# A helical minibinder on hydrogenase maturation protease: questions at the interface

## The starting design and how it sits

The target is a bacterial hydrogenase maturation protease, possibly one domain of it. The binder is a minibinder of 86 residues.

Target sequence: MKNENRSTPLEPRILIAGLGNLLLMDDGVGVHAVLELQKDPPEGAMVAEVGTAVLNALDLLEWADKVLAIDAMQAGGEPGTVYAFCTEDVDQGGIKASLHELNLISALNFLKHKARPEIVIFGVEPTRIDYGLELTPAVAAALPELTAAARKQVRRWREK

Starting design: MSIKELLKLAKGMSKEEIKEKLKEAAKEVKEEIESKEDGKEDLEFLDSVEEGGFGKISPEDYIRYLKIKEQINEEQIDALKELLSQ

Here is the predicted structure of the unmutated complex.
């Protein structure tokens, strides 16, 4: 068998992107989660606090084979509930996407000449979206589960 | 860097004080934008996009929207950092 891809990396390029507005309490949970992950970054992943800066992240999105986006997400659960969704779930309107998730998905549509990365979204049900830098107690309590799930997702991608 | 610096500046402050400083920062940024020749038009554009949704937005309008939103967010962060450093 010819070695057609001998120059191609065998490991996927993995991006963990924290989305959301840090200035709006629970809307910033994605940023808080990646700040936590950056204290001990998962091996084999780039961790980025994207926040609301989707255009500045386009190069990272083009680079990545796999993207884990972390964000606040209203899906009808109790505050602090952690969800795992694909982009099709958001596009189908079954989940109320935040504007930063829509910004991310829409920006990827402008990269038509490049293969789209696989995208998994981890969402956290917010308690409150209002001016403030802190997370509400229920959402803050979700951070350990959220970051552990993110690390597990990276391991899954690296083992395949 | 600006996010970690902001959170460090806010450490030890009450939630209420941070919220009031953030409201002040947001007001200052809005007033500064409104003082510029095209600033009110930019704010009205943001409102129209967010009210109408993203379903029929042109690529050009979507890029304009993203640029304005990111610039506002950066200016709010900078204003808040300045207020917290007083």
């Amino acid at each position: 068998m010819k070695n057609e891809n001998r120059s191609t990396p065998l490991e996927p390029r993995i991006l963990i992107a924290g989305l959301g507005n840090l200035l709006l309490m629970d809307d910033g949970v994605g940023v808080h989660a990646v700040l936590e992950l950056q204290k001990d970054p998962p091996e084999g992943a780039m961790v980025a606090e994207v926040g609301t800066a989707v255009l500045n992240a386009l190069d990272l999105l083009e680079w990545a084979d796999k993207v884990l986006a972390i964000d606040a997400m209203q899906a009808g659960g109790e505050p602090g509930t952690v969800y795992a969704f694909c982009t099709e779930d958001v596009d189908q309107g079954g989940i109320k996407a935040s504007l930063h998730e829509l910004n991310l998905i829409s920006a990827l549509n402008f990269l038509k000449h490049k293969a789209r990365p696989e995208i998994v979204i981890f969402g956290v049900e917010p308690t409150r979206i209002d001016y403030g830098l802190e997370l509400t107690p229920a959402v803050a309590a979700a951070l350990p589960e959220l970051t552990a799930a993110a690390r597990k997702q990276v391991r899954r991608w690296r083992e395949k | 860097m600006s996010i970690k610096e902001l959170l460090k500046l806010a450490k030890g402050m009450s939630k209420e004080e941070i919220k009031e400083k953030l409201k002040e920062a947001a007001k200052e940024v809005k007033e500064e934008i409104e003082s510029k020749e095209d600033g009110k038009e930019d704010l009205e554009f943001l409102d129209s996009v967010e009210e109408g949704g993203f379903g029929k937005i042109s690529p050009e309008d979507y890029i304009r929207y993203l640029k304005i939103k990111e610039q506002i967010n950066e200016e709010q962060i900078d204003a808040l950092k300045e207020l917290l450093s007083q």

Every structure here, and every answer about binding, comes from computer modelling of the interface; nothing is measured.

How does the starting design sit? It lays helices 1, 2 and 4 against the target. On helix 1, the binder's Ile3 rests on the target's Leu22 and Val31, and Leu6 reaches Leu133. On helix 2, Leu22, Lys23 and Ala26 gather around the target's Tyr131, while Lys19 forms a salt bridge with Asp130. Helix 4 runs past the target's Leu55, Asn103 and Phe110, using Leu66, Tyr62 and Ile63, and its Asn73 hydrogen-bonds to Asn21 and Thr52. This design is the first baseline, and each variant is compared with the baseline of its moment.

## Lightly touching positions on helices 1, 2 and 4

Is the binder predicted to hold the target better with leucine 7 to isoleucine and alanine 26 to leucine? In the baseline, Leu7 on helix 1 only grazes the target's His32, Leu35 and Leu133, while Ala26 on helix 2 sits against Tyr131.

Prediction: No, it is expected to bind far worse. The model no longer settles on a dependable placement, so there are no new contacts to read. Leucine is larger than alanine and may crowd Tyr131, but the two substitutions are not separated. The baseline stays.

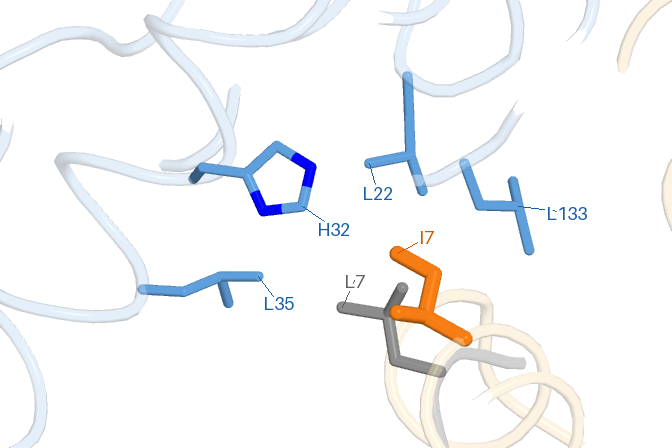
Leucine 7 to isoleucine, laid onto the earlier design's pose, with the old side chain gray, the new one orange and the target's Leu22, His32, Leu35 and Leu133 blue. Throughout, dashed lines are the polar contacts of just the one model drawn; the text counts only contacts that most of the models share.

Is the target predicted to be bound less tightly after alanine 10 to leucine? Ala10, on helix 1, makes only marginal contact with the target's Leu133.

Prediction: Yes, much less tightly. Again the modelled complex has no trustworthy arrangement. This substitution stands alone, so the loss belongs to it; the likely reason is size, with too little room for a larger side chain. The baseline is unchanged.

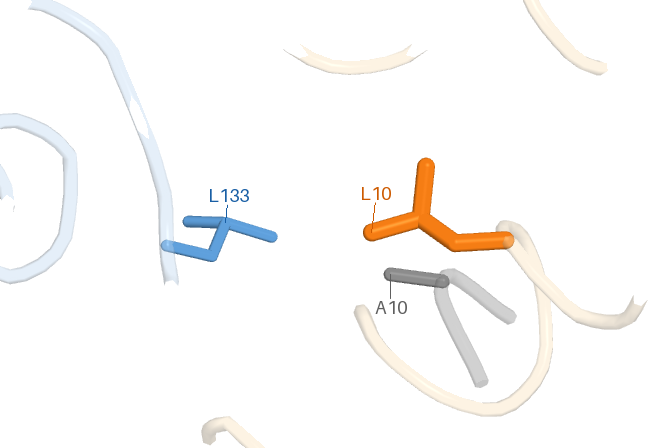
Alanine 10 to leucine, beside the target's Leu133.

Does the tyrosine 65 to phenylalanine variant enhance predicted binding to the target? Tyr65, on helix 4, lies at the edge of contact with the target's Leu99 and Asn103.

Prediction: No, it reduces binding severely, and the placement becomes unreliable. The substitution removes only a hydroxyl group, so that polar group may matter, though the baseline's faint contacts don't show how. Tyr65 stays.

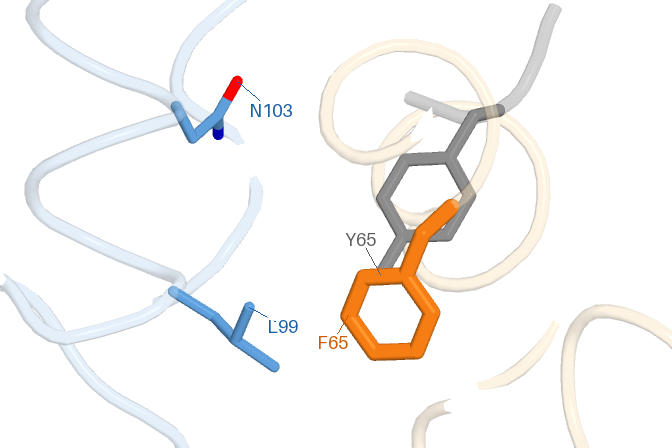
Tyrosine 65 to phenylalanine, near the target's Leu99 and Asn103.

## The far ends of helices 1 and 4

Is the interaction likely to be reinforced by leucine 66 to methionine together with asparagine 73 to glutamine? Both sit on helix 4: Leu66 packs against the target's Leu55 and Asn103, and Asn73 hydrogen-bonds to Asn21 and Thr52.

Prediction: No, it is likely badly undermined. Met66 now rests on Thr52 instead, and Gln73 keeps its bond to Thr52 but loses Asn21. Tyr65 gains Leu99, yet Ile3 lets go of Val31, Leu6 of Leu133, and Tyr62 of the backbone of Asn103. The longer, more flexible side chains may fit less neatly, but the pair can't be untangled. The baseline stays.

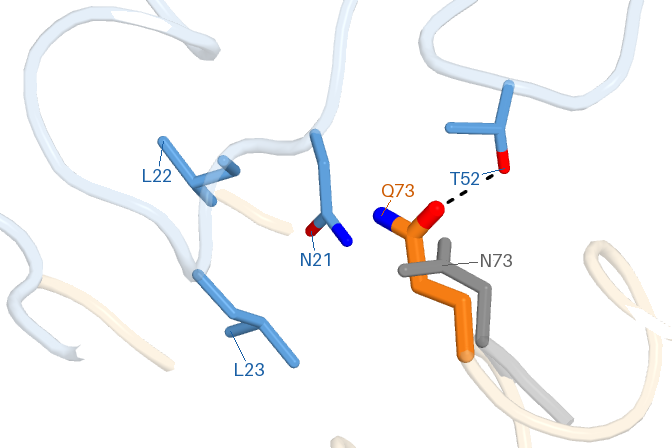
Asparagine 73 to glutamine, with the target's Asn21, Leu22, Leu23 and Thr52.

Is the binder predicted to hold the target better with lysine 4 to leucine and leucine 80 to tryptophan? Lys4, on helix 1, lies along the target's Leu35; Leu80, on helix 4, touches Leu133.

Prediction: No, it is expected to bind far worse. Yet Leu4 still meets Leu35 and Trp80 still meets Leu133, while Ile3 adds contacts with His32 and Leu35 and a hydrogen bond from its own backbone to Glu49. The contacts don't explain the drop, and neither substitution can be singled out. The baseline is kept.

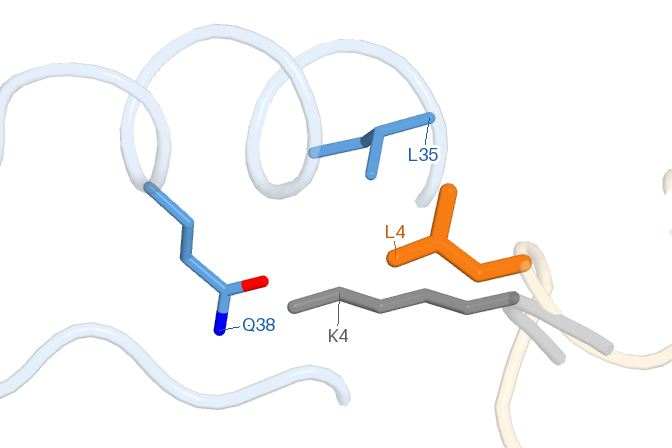
Lysine 4 to leucine, with the target's Leu35 and Gln38.

Is the target predicted to be bound less tightly after isoleucine 3 to serine? Ile3, near the start of helix 1, packs against the target's Leu22 and Val31.

Prediction: No, more tightly. Ser3 gives up those greasy contacts and hydrogen-bonds to the target's Glu49, while the binder's Leu7 now packs on His32 and Leu133. A small polar side chain probably suits a negatively charged neighbor better than isoleucine, which can't answer it. Ser3 is carried forward in the new baseline.

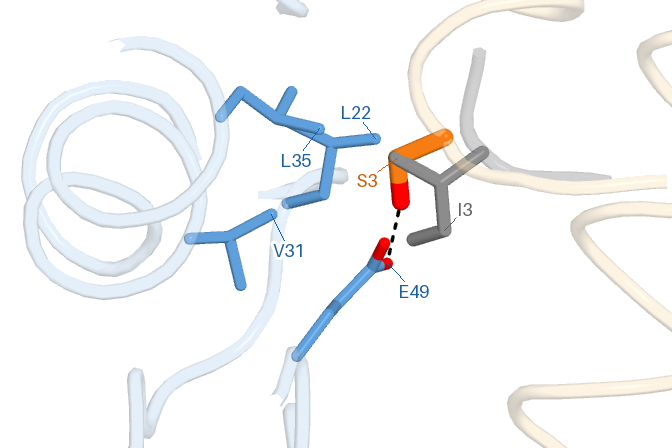
Isoleucine 3 to serine, with the target's Leu22, Val31, Leu35 and Glu49.

Does the variant with serine 3 to arginine and asparagine 73 to glutamine enhance predicted binding? Ser3 hydrogen-bonds to the target's Glu49, and Asn73 to Asn21 and Thr52.

Prediction: No, it reduces binding greatly. On paper little is lost: Arg3 forms a salt bridge with Glu49 and packs on it and Leu22, and Gln73 keeps every contact Asn73 had. The contacts leave the result unexplained, and the pair hides which substitution is responsible. Ser3 and Asn73 remain.

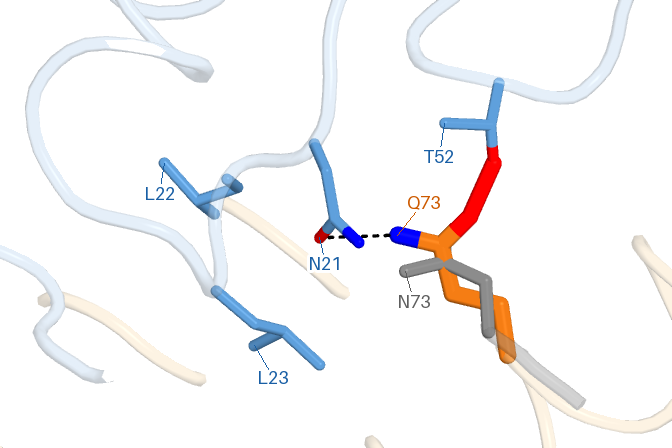
Asparagine 73 to glutamine in the Ser3 background, with the target's Asn21, Leu22, Leu23 and Thr52.

Is the interaction likely to be reinforced by leucine 66 to lysine? Leu66 packs on the target's Leu55 and Asn103.

Prediction: No, it is likely undermined. Lys66 still touches both residues, and the binder's Glu70 gains a hydrogen bond to the backbone of Val54. The likely cost is placing a charge beside the greasy Leu55. Leu66 stays in the baseline.

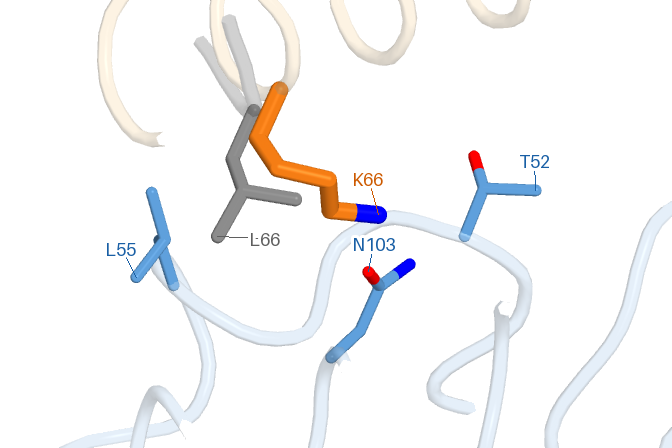
Leucine 66 to lysine, with the target's Thr52, Leu55 and Asn103.

## The tyrosine 131 patch under helix 2

Is stronger binding predicted with leucine 22 to phenylalanine and alanine 26 to arginine? Leu22 packs on the target's Leu23, Tyr131, Gly132 and Leu133; Ala26 packs on Tyr131.

Prediction: No, it is expected to bind far worse. Phe22 keeps all of Leu22's contacts, Arg26 adds a hydrogen bond to Tyr131, and Glu70 gains contacts with Thr52 and the backbones of Val54 and Leu55. But Lys15 loses Glu134, Ile18 loses Leu133, and Lys19 loses its salt bridge with Asp130. Two bulkier side chains may disturb how helix 2 rests, though their shares are unknown. The baseline stays.

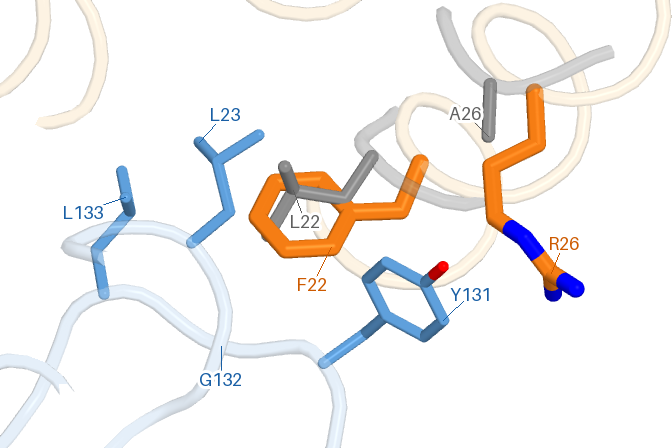
Leucine 22 to phenylalanine and alanine 26 to arginine, with the target's Leu23, Tyr131, Gly132 and Leu133.

Is the target predicted to be bound less tightly after leucine 22 to isoleucine and glutamate 70 to glutamine? Leu22 has the contacts just described, and Glu70, on helix 4, packs on the target's Ala53.

Prediction: No, more tightly. Ile22 keeps Tyr131, Gly132 and Leu133 but drops Leu23; Gln70 stays on Ala53 and hydrogen-bonds to Asn56. Leu80 loses Leu133. An uncharged amide may suit this polar spot, but the gain belongs to the pair. Ile22 and Gln70 join Ser3 in the new baseline.

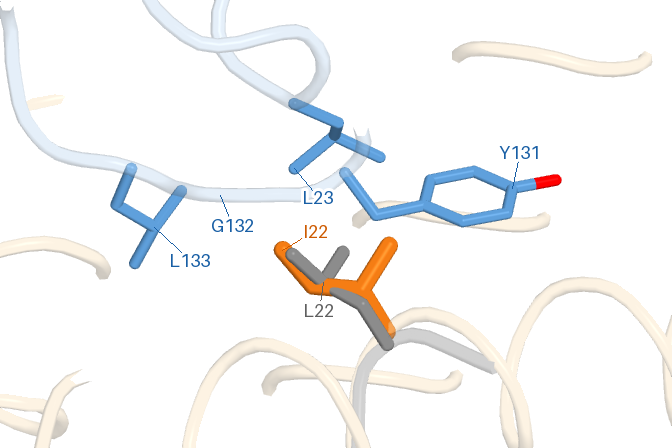
Leucine 22 to isoleucine, with the target's Leu23, Tyr131, Gly132 and Leu133.

Does the variant with leucine 6 to tyrosine and isoleucine 22 to methionine enhance predicted binding? Leu6 packs on the target's Leu133, and Ile22 on Tyr131, Gly132 and Leu133.

Prediction: No, it reduces binding sharply, and the model finds no dependable placement. Both original side chains meet Leu133, so altered size there may be at fault, but the blame can't be divided. Leu6 and Ile22 stay.

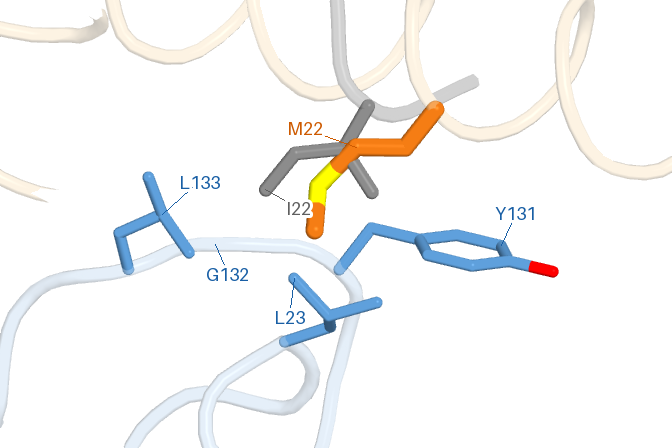
Isoleucine 22 to methionine, with the target's Leu23, Tyr131, Gly132 and Leu133.

## The glutamate 49 corner, the rim of helix 4, and position 22

Is the interaction likely to be reinforced by serine 3 to threonine? Ser3 hydrogen-bonds to the target's Glu49.

Prediction: No, it is likely left as is. Thr3 keeps that bond and also packs on Leu22 and Glu49. Elsewhere Ile22 reaches Leu23, Phe54 reaches Leu99, and Lys19 comes near the like-charged Arg128. Threonine keeps serine's hydroxyl, which fits an even result. Ser3 remains in the baseline.

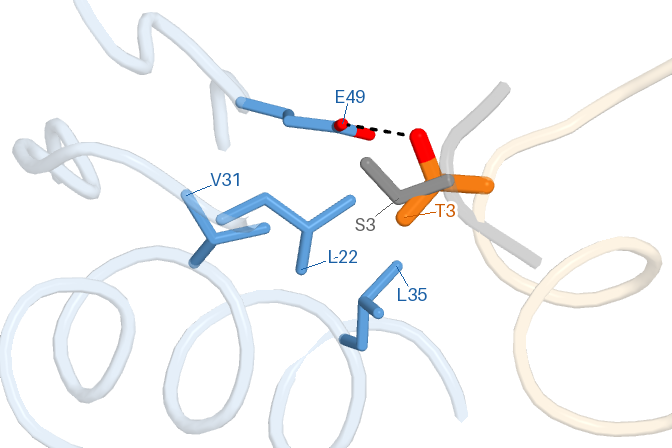
Serine 3 to threonine, with the target's Leu22, Val31, Leu35 and Glu49.

Is stronger binding predicted with lysine 8 to glutamate and tyrosine 62 to lysine? Lys8, on helix 1, has no lasting contact with the target; Tyr62, on helix 4, packs on Asn103 and Phe110 and hydrogen-bonds to the backbone of Asn103.

Prediction: No, binding stays about the same. Neither Glu8 nor Lys62 holds a steady contact, and Pro59 loses Phe110. Tyr62's contacts may count for little, unless Glu8 offsets their loss. The baseline stays.

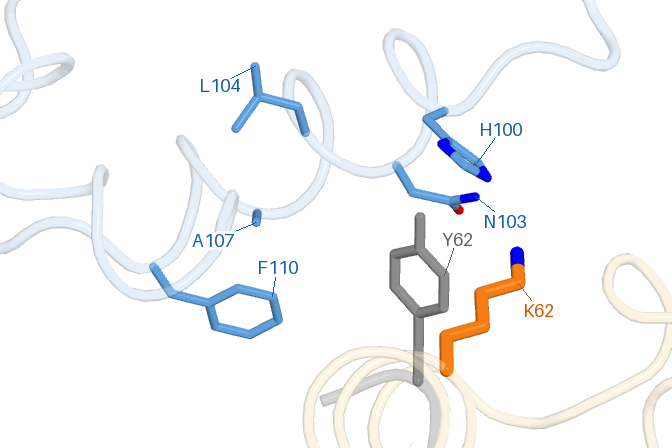
Tyrosine 62 to lysine, with the target's His100, Asn103, Leu104, Ala107 and Phe110.

Is the target predicted to be bound less tightly after proline 59 to lysine and tyrosine 62 to lysine? Pro59 packs on the target's Phe110, and Tyr62 has the contacts above.

Prediction: No, about equally tightly. Lys59 still covers Phe110, while Lys62 merely grazes Ser106. Ile22 gains Leu23, Glu50 gains Leu99, and Lys19 nears Arg128. These scattered gains may balance the loss at position 62. Pro59 and Tyr62 stay.

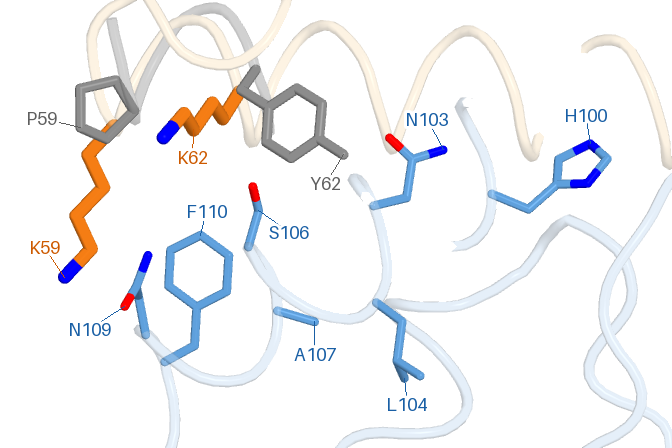
Proline 59 to lysine and tyrosine 62 to lysine, with the target's His100, Asn103, Leu104, Ser106, Ala107, Asn109 and Phe110.

Does the isoleucine 22 to tyrosine variant enhance predicted binding? Ile22 packs on the target's Tyr131, Gly132 and Leu133.

Prediction: No, it reduces binding drastically, with no reliable placement left. Here the substitution is alone, so the damage is its own; tyrosine is probably too large for this spot. Ile22 stays.

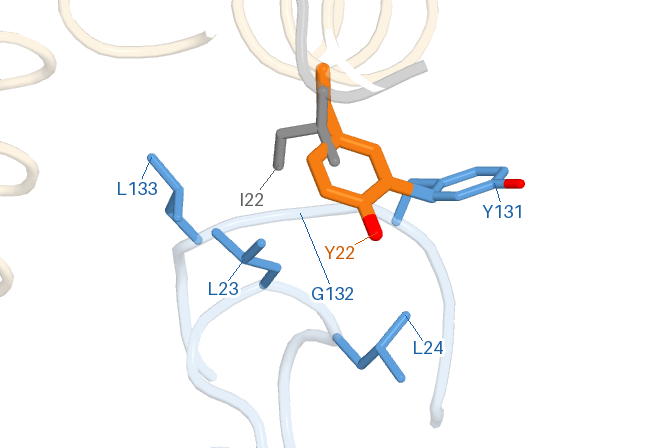
Isoleucine 22 to tyrosine, with the target's Leu23, Leu24, Tyr131, Gly132 and Leu133.

Is the interaction likely to be reinforced by lysine 69 to aspartate? Lys69, on helix 4, has no steady contact with the target.

Prediction: No, it is likely left as is. Asp69 just brushes Thr52; Phe54 gains Leu99, while Pro59 loses Phe110 and Lys67 loses Leu55. Even reversing the charge seems to matter little where the side chain hardly meets the target. The baseline is unchanged.

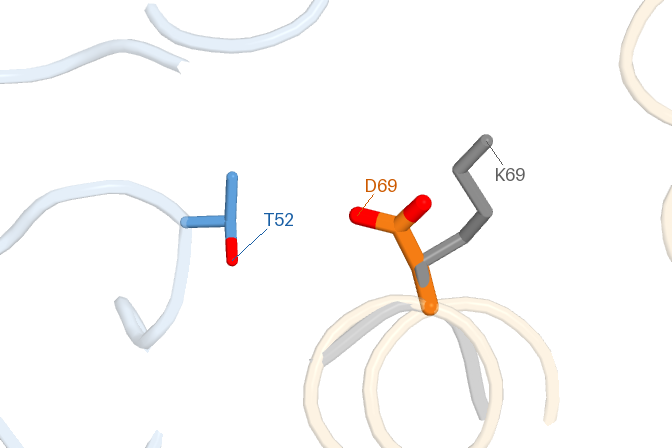
Lysine 69 to aspartate, near the target's Thr52.

Is stronger binding predicted with proline 59 to methionine and isoleucine 72 to valine? Pro59 packs on the target's Phe110; Ile72, also on helix 4, has no steady contact.

Prediction: No, binding stays about the same. Met59 still covers Phe110 and Val72 touches nothing lasting; Phe54 gains Leu99 and Lys67 loses Leu55. One greasy side chain probably replaces another on Phe110 at little cost. The baseline stays.

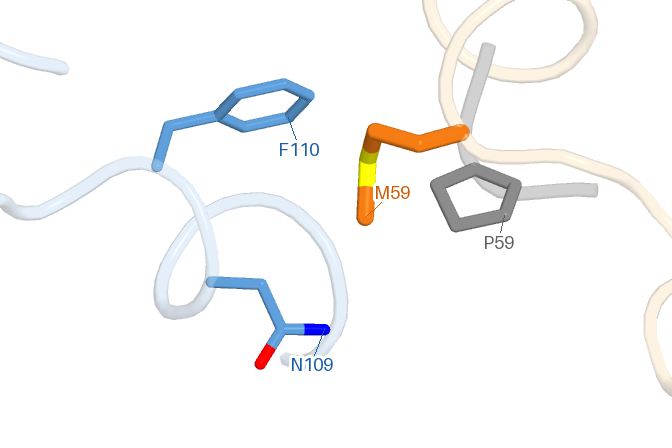
Proline 59 to methionine, with the target's Asn109 and Phe110.

Is the target predicted to be bound less tightly after serine 3 to histidine and asparagine 73 to valine? Ser3 hydrogen-bonds to the target's Glu49; Asn73 hydrogen-bonds to Asn21 and Thr52 and packs on Thr52.

Prediction: No, more tightly. His3 keeps a hydrogen bond to Glu49 and also packs on it, Leu22 and Val31. Val73 packs on Asn21 and Thr52 without hydrogen bonds. Leu7 reaches Leu22, Gln70 bonds to the backbone of Leu55, and Lys19 nears Arg128. Histidine, both polar and aromatic, can plausibly serve the charged and greasy neighbors together, but the gain belongs to the pair. Both substitutions are carried forward.

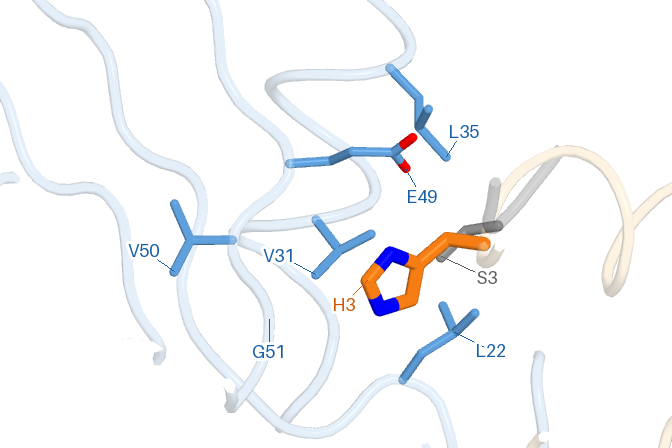
Serine 3 to histidine, with the target's Leu22, Val31, Leu35, Glu49, Val50 and Gly51.

This last variant is the overall best, predicted to bind far better than the starting design. It carries His3, Ile22, Gln70 and Val73.

Final design: MSHKELLKLAKGMSKEEIKEKIKEAAKEVKEEIESKEDGKEDLEFLDSVEEGGFGKISPEDYIRYLKIKQQIVEEQIDALKELLSQ

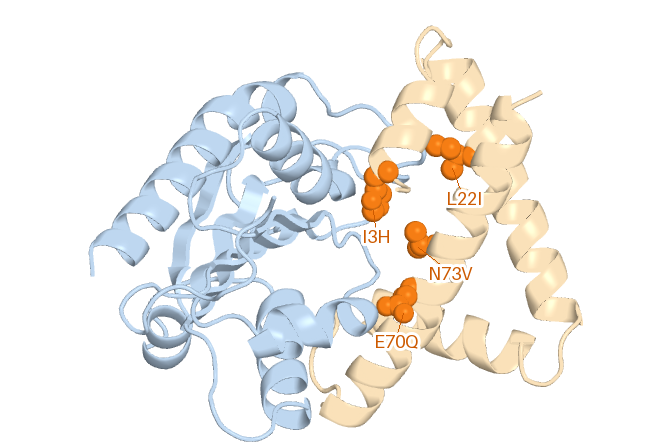
The whole final complex, with the target pale blue, the binder pale orange, and the side chains that differ from the start shown as orange spheres.

## What this target wants from a binder

Which positions carry the interface, and what do they need? At position 3, the predictions favor a side chain that can hydrogen-bond to the target's Glu49. Serine is the clean example, threonine matches it, and histidine does well alongside Val73. Arginine fails alongside Gln73 despite its salt bridge, so charge pairing alone is no guarantee.

Against the target's Tyr131, Gly132 and Leu133, the predictions favor a compact greasy residue such as isoleucine at position 22. Tyrosine is clearly disfavored; phenylalanine and methionine appear only in failing pairs. Position 10 should stay small, and changes at 26 come only in failing pairs, so keeping alanine there is the cautious choice.

On helix 4, the predictions favor leucine over lysine at position 66, beside the target's Leu55, and Tyr65 is best left alone. Glutamine at 70 and valine at 73 belong to improved pairs, so their own shares are uncertain; glutamine at 73 appears only in failing ones.

Where is there freedom? Position 69 tolerates a reversed charge, and positions 59 and 62 seem forgiving within the pairs examined. What the predictions warn against most is added bulk at positions 10 and 22, where helices 1 and 2 lie close to the target. They also warn against trusting a contact list on its own, since several variants keep or gain contacts and still fare far worse.